A methionine on one helix of the target, a eukaryotic ACB domain-containing protein, lay against side chains from both CDR1 and CDR3 of the starting nanobody.

Target sequence: MVSQTEFEQAAATIKTITSGPTNEELLLLYSLYKQATVGDVNTDQPSIFNMKERAKWDAWKEKEGMSKEDAMEQYVALVNELVQKYKK

Starting nanobody: EVQLVESGGGLVQPGGSLTLSCAASGFTVSTNYMAWYRQAPGKKRELVAGITIRGRTDYMDSVKGRFTISRDNAKNSVYLQMNSLRAEDTAVYYCATVILRLEGGEIIDFLLWGQGTLVTVSS

That methionine was target M51. Near it were the target's hydrophobic loop residues I48 and F49 and its lysines K52 and K56, while another helix presented N23, L26 and Y30 to the binder's CDR3. Numbering runs sequentially along each chain, without an antibody scheme. Every structure and every verdict on binding here came from computation, not experiment. Each mutant was built on, and compared with, the best design so far, called the working design.

## Mutant 1: Y33F

Y33F, in CDR1, left the ranking about level and was not kept. The tyrosine had rested against target M51, R54 and A55 and hydrogen-bonded to target D58. Phenylalanine gave up A55 and D58 but reached target I48, and binder D109 lost its salt bridge to target K56. The new hydrophobic contact may have offset these losses.

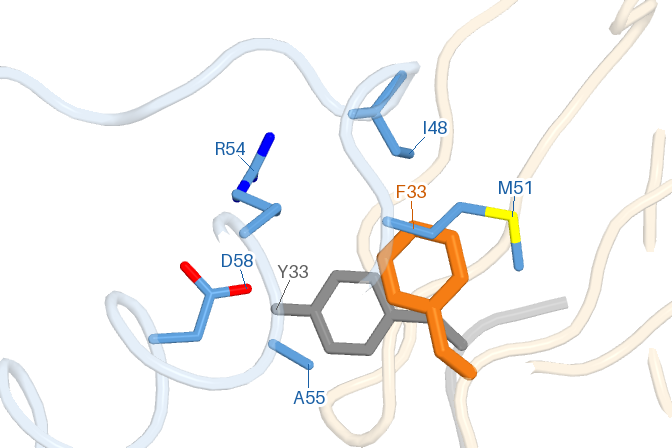
Y33F is shown with the old side chain in gray, the new one in orange, and target I48, M51, R54, A55 and D58 in blue. These views use one predicted model apiece and draw its polar contacts as dashes; only those that persist from model to model count as bonds in the text.

## Mutant 2: L100S

The CDR3 mutation L100S ranked far lower. Leucine had nestled against target N23, L26 and L27, with a backbone hydrogen bond to N23. The serine mutant could not be placed reliably, so its contacts were unknown, but a small polar residue would probably cover the target's leucines poorly.

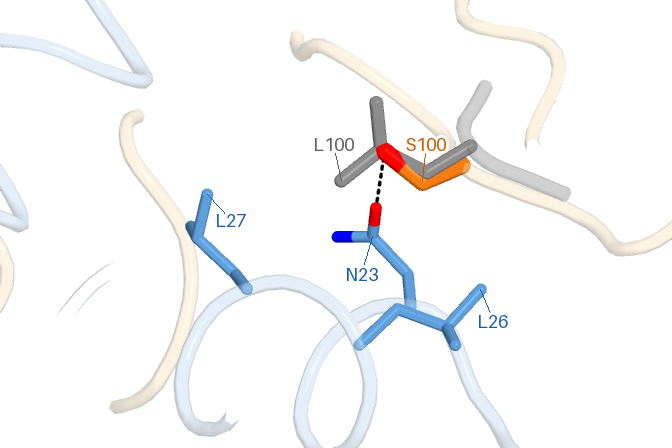
L100S is shown with target N23, L26 and L27.

## Mutant 3: G104D

G104D, also in CDR3, was predicted to strengthen binding and entered the working design. Glycine and aspartate both only grazed target K15, although binder I107 gained contact with target L29. Longer-range attraction to the lysine or a shift in the loop might have helped, but no salt bridge appeared.

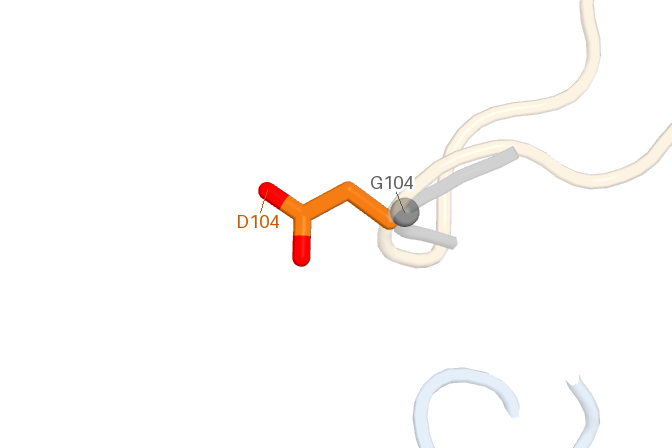
G104D is shown with no target residue near enough to draw.

## Mutant 4: A96I/E106K

The CDR3 pair A96I/E106K ranked higher, and both mutations were carried forward. Alanine had scarcely reached target M51, whereas the larger isoleucine settled against it. Position 106 had no lasting target contact with either charge, and binder N32 lost its hydrogen bond to target N23. Better burial of the methionine was a plausible cause, though neither mutation was tested alone.

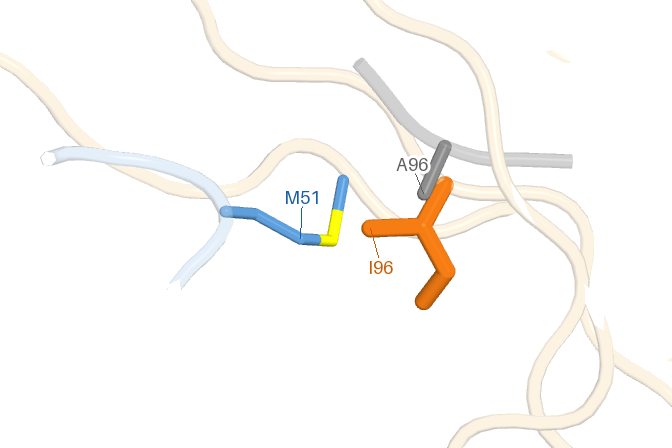
A96I is shown with target M51.

## Mutant 5: L100F/L102G

L100F/L102G was predicted to weaken binding greatly. Phenylalanine retained the contacts of binder L100 and added target K56. Further along CDR3, glycine gave up the leucine's hold on target I14, I17 and L26, merely brushing T18 and L26, and binder I107 parted from target L29. Uncovering that hydrophobic patch could explain the drop, but the bulkier phenylalanine might also have contributed.

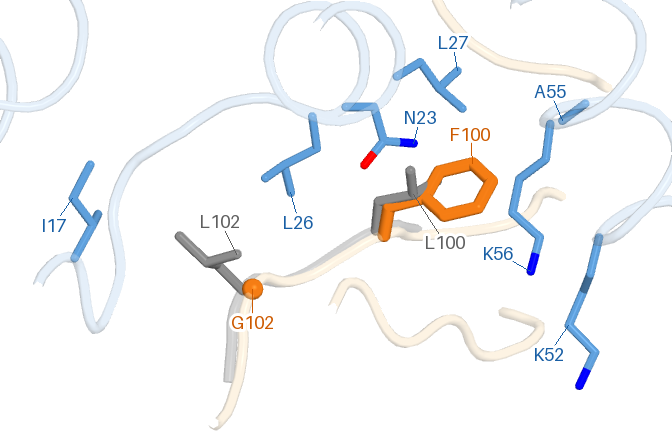
L100F/L102G is shown with target residues including I17, N23, L26, L27 and K56.

## Mutant 6: R101E

R101E made no appreciable difference to the ranking, so arginine stayed. Either side chain at this CDR3 position only skimmed target L26. That a full charge reversal mattered so little suggested a side chain with little part in the interface.

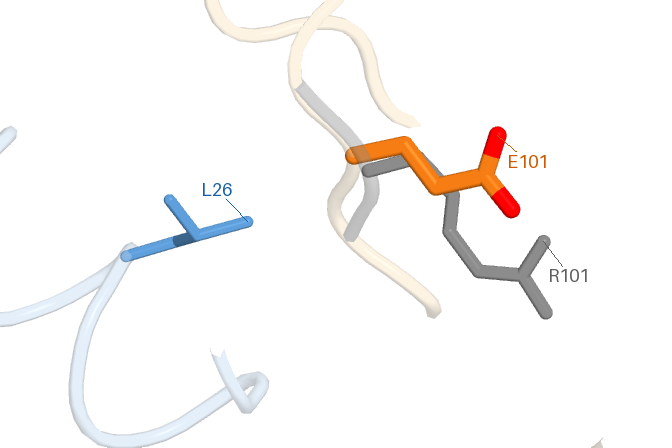
R101E is shown with target L26.

## Mutant 7: D58G

With D58G in its CDR2, the binder ranked higher and became the working design. The aspartate had pressed against target I48. Glycine hardly touched that residue, and binder Y33 now made contact with it. A carboxylate is costly to shield from water, so the aromatic ring was probably a better neighbor for the isoleucine.

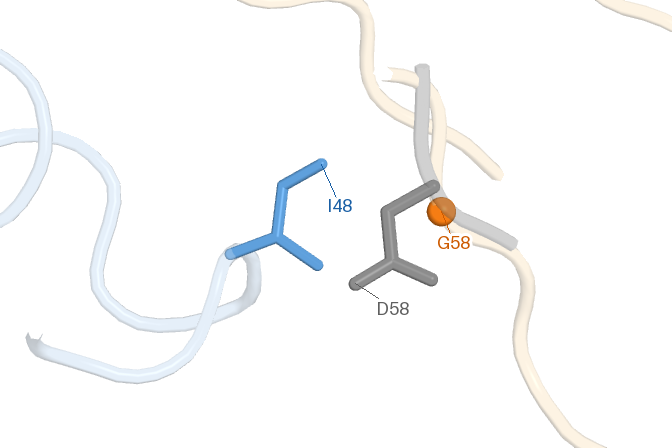
Binder D58G is shown with target I48.

## Mutant 8: T52Q

Predicted binding weakened sharply with T52Q. This CDR2 threonine had sat against target I48, while glutamine lost that contact and made only glancing ones with target R54 and D58. A short, branched side chain apparently fitted here better than a long, flexible amide.

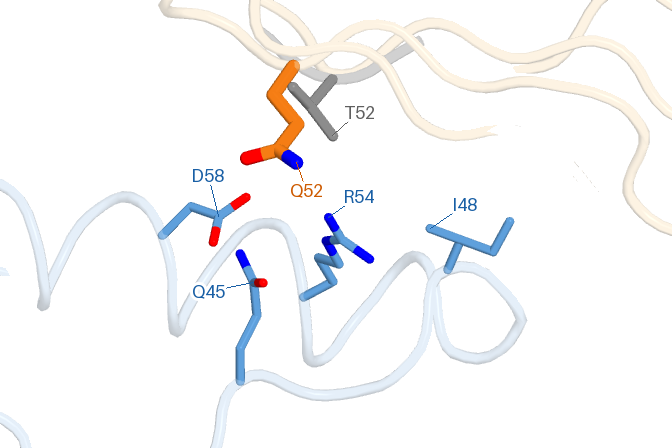
T52Q is shown with target Q45, I48, R54 and D58.

## Mutant 9: L102N

L102N ranked far below the working design. Asparagine exchanged the leucine's packing against target I14, I17 and L26 for hydrogen bonds to the backbone of I14 and I17, and binder I107 lost target L29. Because the two side chains are similar in size, the result pointed to a need for hydrophobicity. New hydrogen bonds often gain little, since they replace bonds to water.

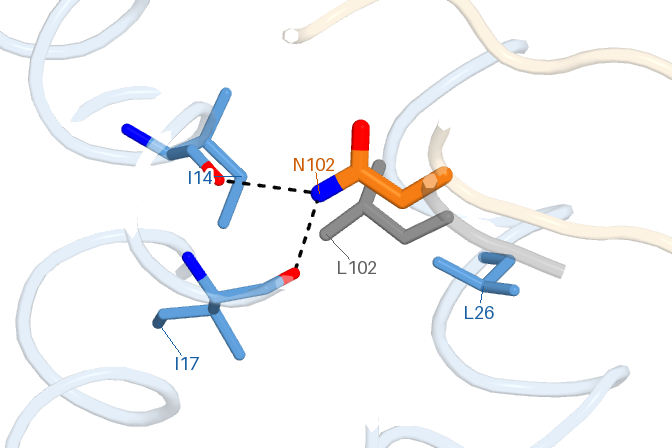
L102N is shown with target I14, I17 and L26.

## Mutant 10: D104T/L111I

Together, the CDR3 mutations D104T/L111I were predicted to weaken binding substantially. Threonine, like aspartate, stayed at the fringe of target K15, and isoleucine met target M51 and K52 as leucine had. The contacts did not explain the loss or show which mutation caused it.

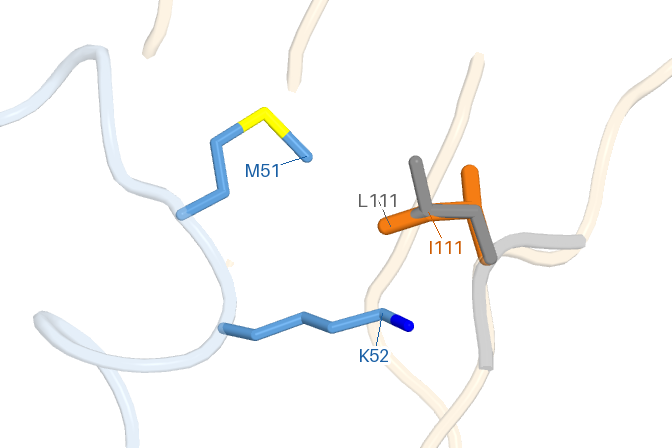
L111I is shown with target M51 and K52.

## Mutant 11: T97V/I99H

T97V/I99H, in CDR3, ranked lower. Valine lost the threonine's faint contact with target M51. Histidine lay against target N23 and hydrogen-bonded to it, where isoleucine had hardly reached, while binder N32 traded its packing against N23 for a hydrogen bond. The added bonds brought no net benefit, and the cause of the decline remained unclear.

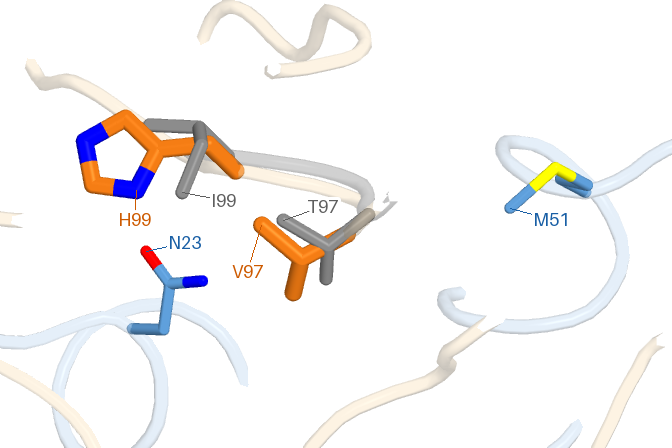
T97V/I99H is shown with target N23 and M51.

## Mutant 12: G105S

A much lower ranking followed G105S. Glycine had lightly touched target I14 and K15, and serine made fuller contact with K15, which alone did not explain the drop. Perhaps CDR3 needed a backbone shape that glycine adopts easily, or had no room for a side chain here.

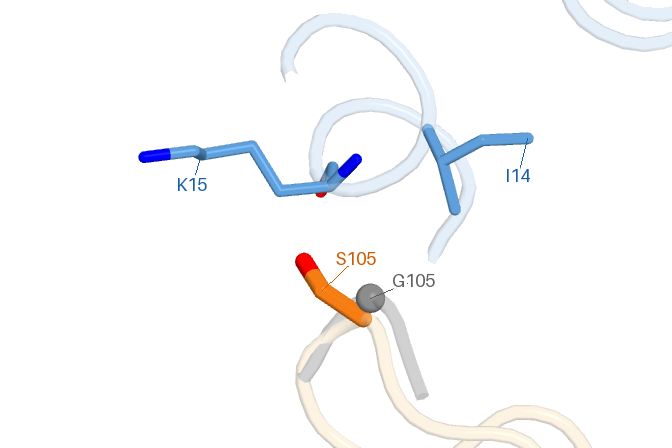
G105S is shown with target I14 and K15.

## Mutant 13: Y59V/D109K

Y59V/D109K was predicted to weaken binding. Position 59 in CDR2 remained marginal to target F49. In CDR3, aspartate had formed a salt bridge with target K56 while lying near the like-charged target E53; lysine reversed this, pairing with E53 and crowding K56. Binder Y33 also lost target R54, and binder I107 lost target L29. The charge reversal seemed the likelier cause, but was not isolated.

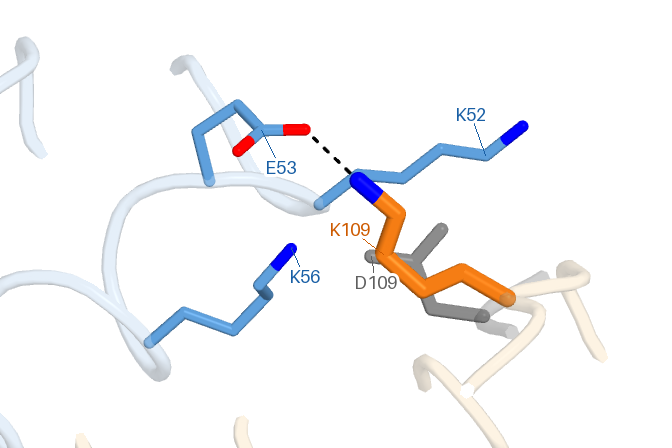
D109K is shown with target K52, E53 and K56.

## Mutant 14: D109H

D109H ranked lower than the working design. Histidine stayed against target K52 and hydrogen-bonded to it, but the salt bridge to target K56 disappeared. Binder Y33, V98 and I107 lost contact with target R54, K52 and L29, respectively. Taken with the previous mutant, this suggested that an acid suited the spot beside the target's lysines, despite nearby E53.

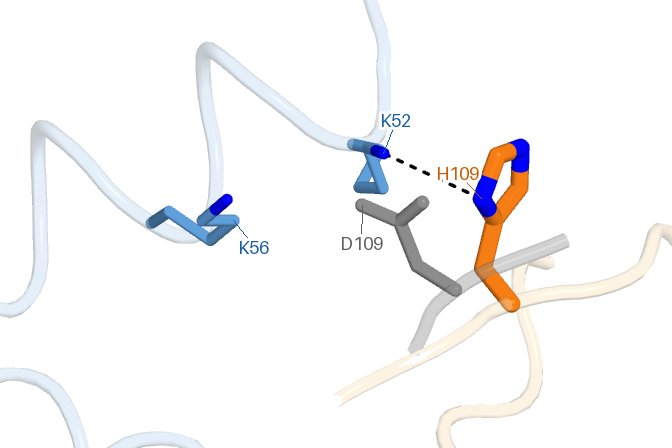
D109H is shown with target K52 and K56.

## Mutant 15: L102G/L111R

For L102G/L111R, the prediction was much weaker binding. Glycine again withdrew from target I14 and I17, and arginine kept target M51 but lost K52. Binder A35 and L47 came away from target M51, and binder N32 from target N23, although binder I107 gained a backbone hydrogen bond to target K52. Both the lost hydrophobic cover and a positive charge near that lysine could have hurt.

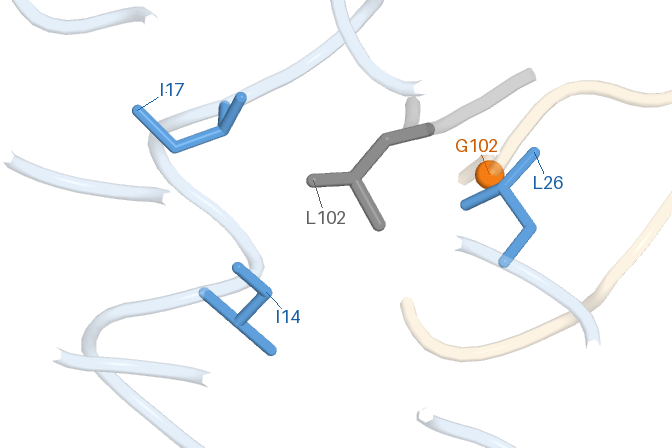
L102G is shown with target I14, I17 and L26.

## Mutant 16: L111D

L111D lowered the ranking. Aspartate formed a salt bridge with target K52 but surrendered the leucine's packing against M51 and K52. Binder L47 also lost target M51, and binder I107 lost target L29. Covering the methionine and the lysine's hydrocarbon stem appeared to be worth more than pairing charges.

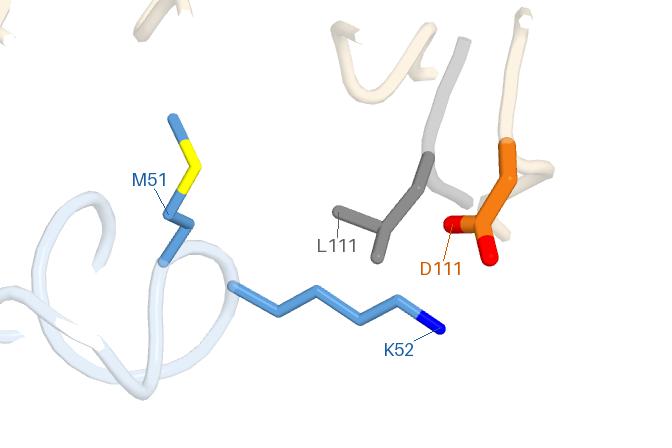
L111D is shown with target M51 and K52.

## Mutant 17: G50S

The CDR2 mutation G50S was predicted to weaken binding. Glycine had only just reached target I48, and serine added an equally faint contact with target F49. These contacts offered no clear explanation, though a hydroxyl may have been unwelcome beside that hydrophobic loop.

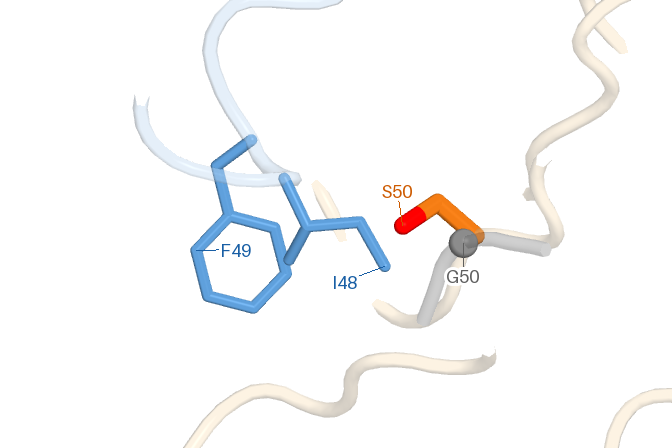
G50S is shown with target I48 and F49.

## The final design

The best design overall was mutant 7, carrying D58G/A96I/G104D/E106K. It ranked far higher than the starting nanobody, and its interface was predicted with confidence.

Final nanobody: EVQLVESGGGLVQPGGSLTLSCAASGFTVSTNYMAWYRQAPGKKRELVAGITIRGRTGYMDSVKGRFTISRDNAKNSVYLQMNSLRAEDTAVYYCITVILRLEDGKIIDFLLWGQGTLVTVSS

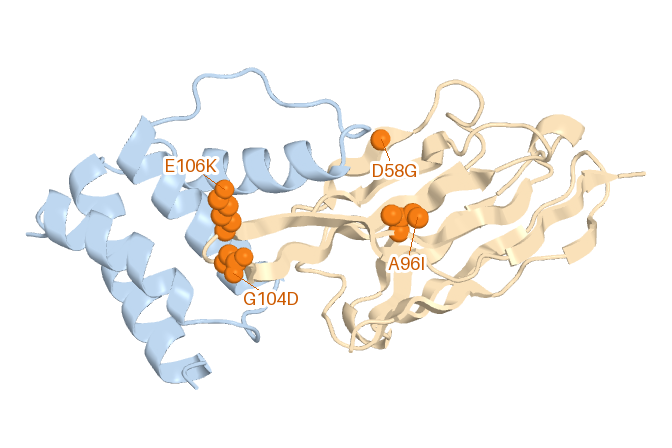
The whole final complex is shown with the target in pale blue, the binder in pale orange, and side chains that differ from the start as orange spheres.

## What the target wanted from a binder

The predictions favored a hydrophobic enclosure for target M51, supplied by binder Y33, A35, Y37, L47, I96, V98 and L111. Beside target I48, they favored an aromatic ring at binder position 33, threonine at 52, and glycine at 50 and 58.

Along CDR3, they favored aliphatic side chains at binder positions 100, 102 and 107, covering target I14, I17, L26, L27, L29 and Y30, with backbone hydrogen bonds joining binder V98 and L100 to target N23. Glycine was preferred at binder position 105, and aspartate at 104 and 109, near the target's lysines. Binder R54 paired with target E62, though its value went untested.

The changes to avoid, by these predictions, were polar replacements for binder L100, L102 or L111, loss of the acid at 109, and added bulk at 50, 52 or 105. A new hydrogen bond or salt bridge did not make up for lost hydrophobic packing in the mutants that made that trade.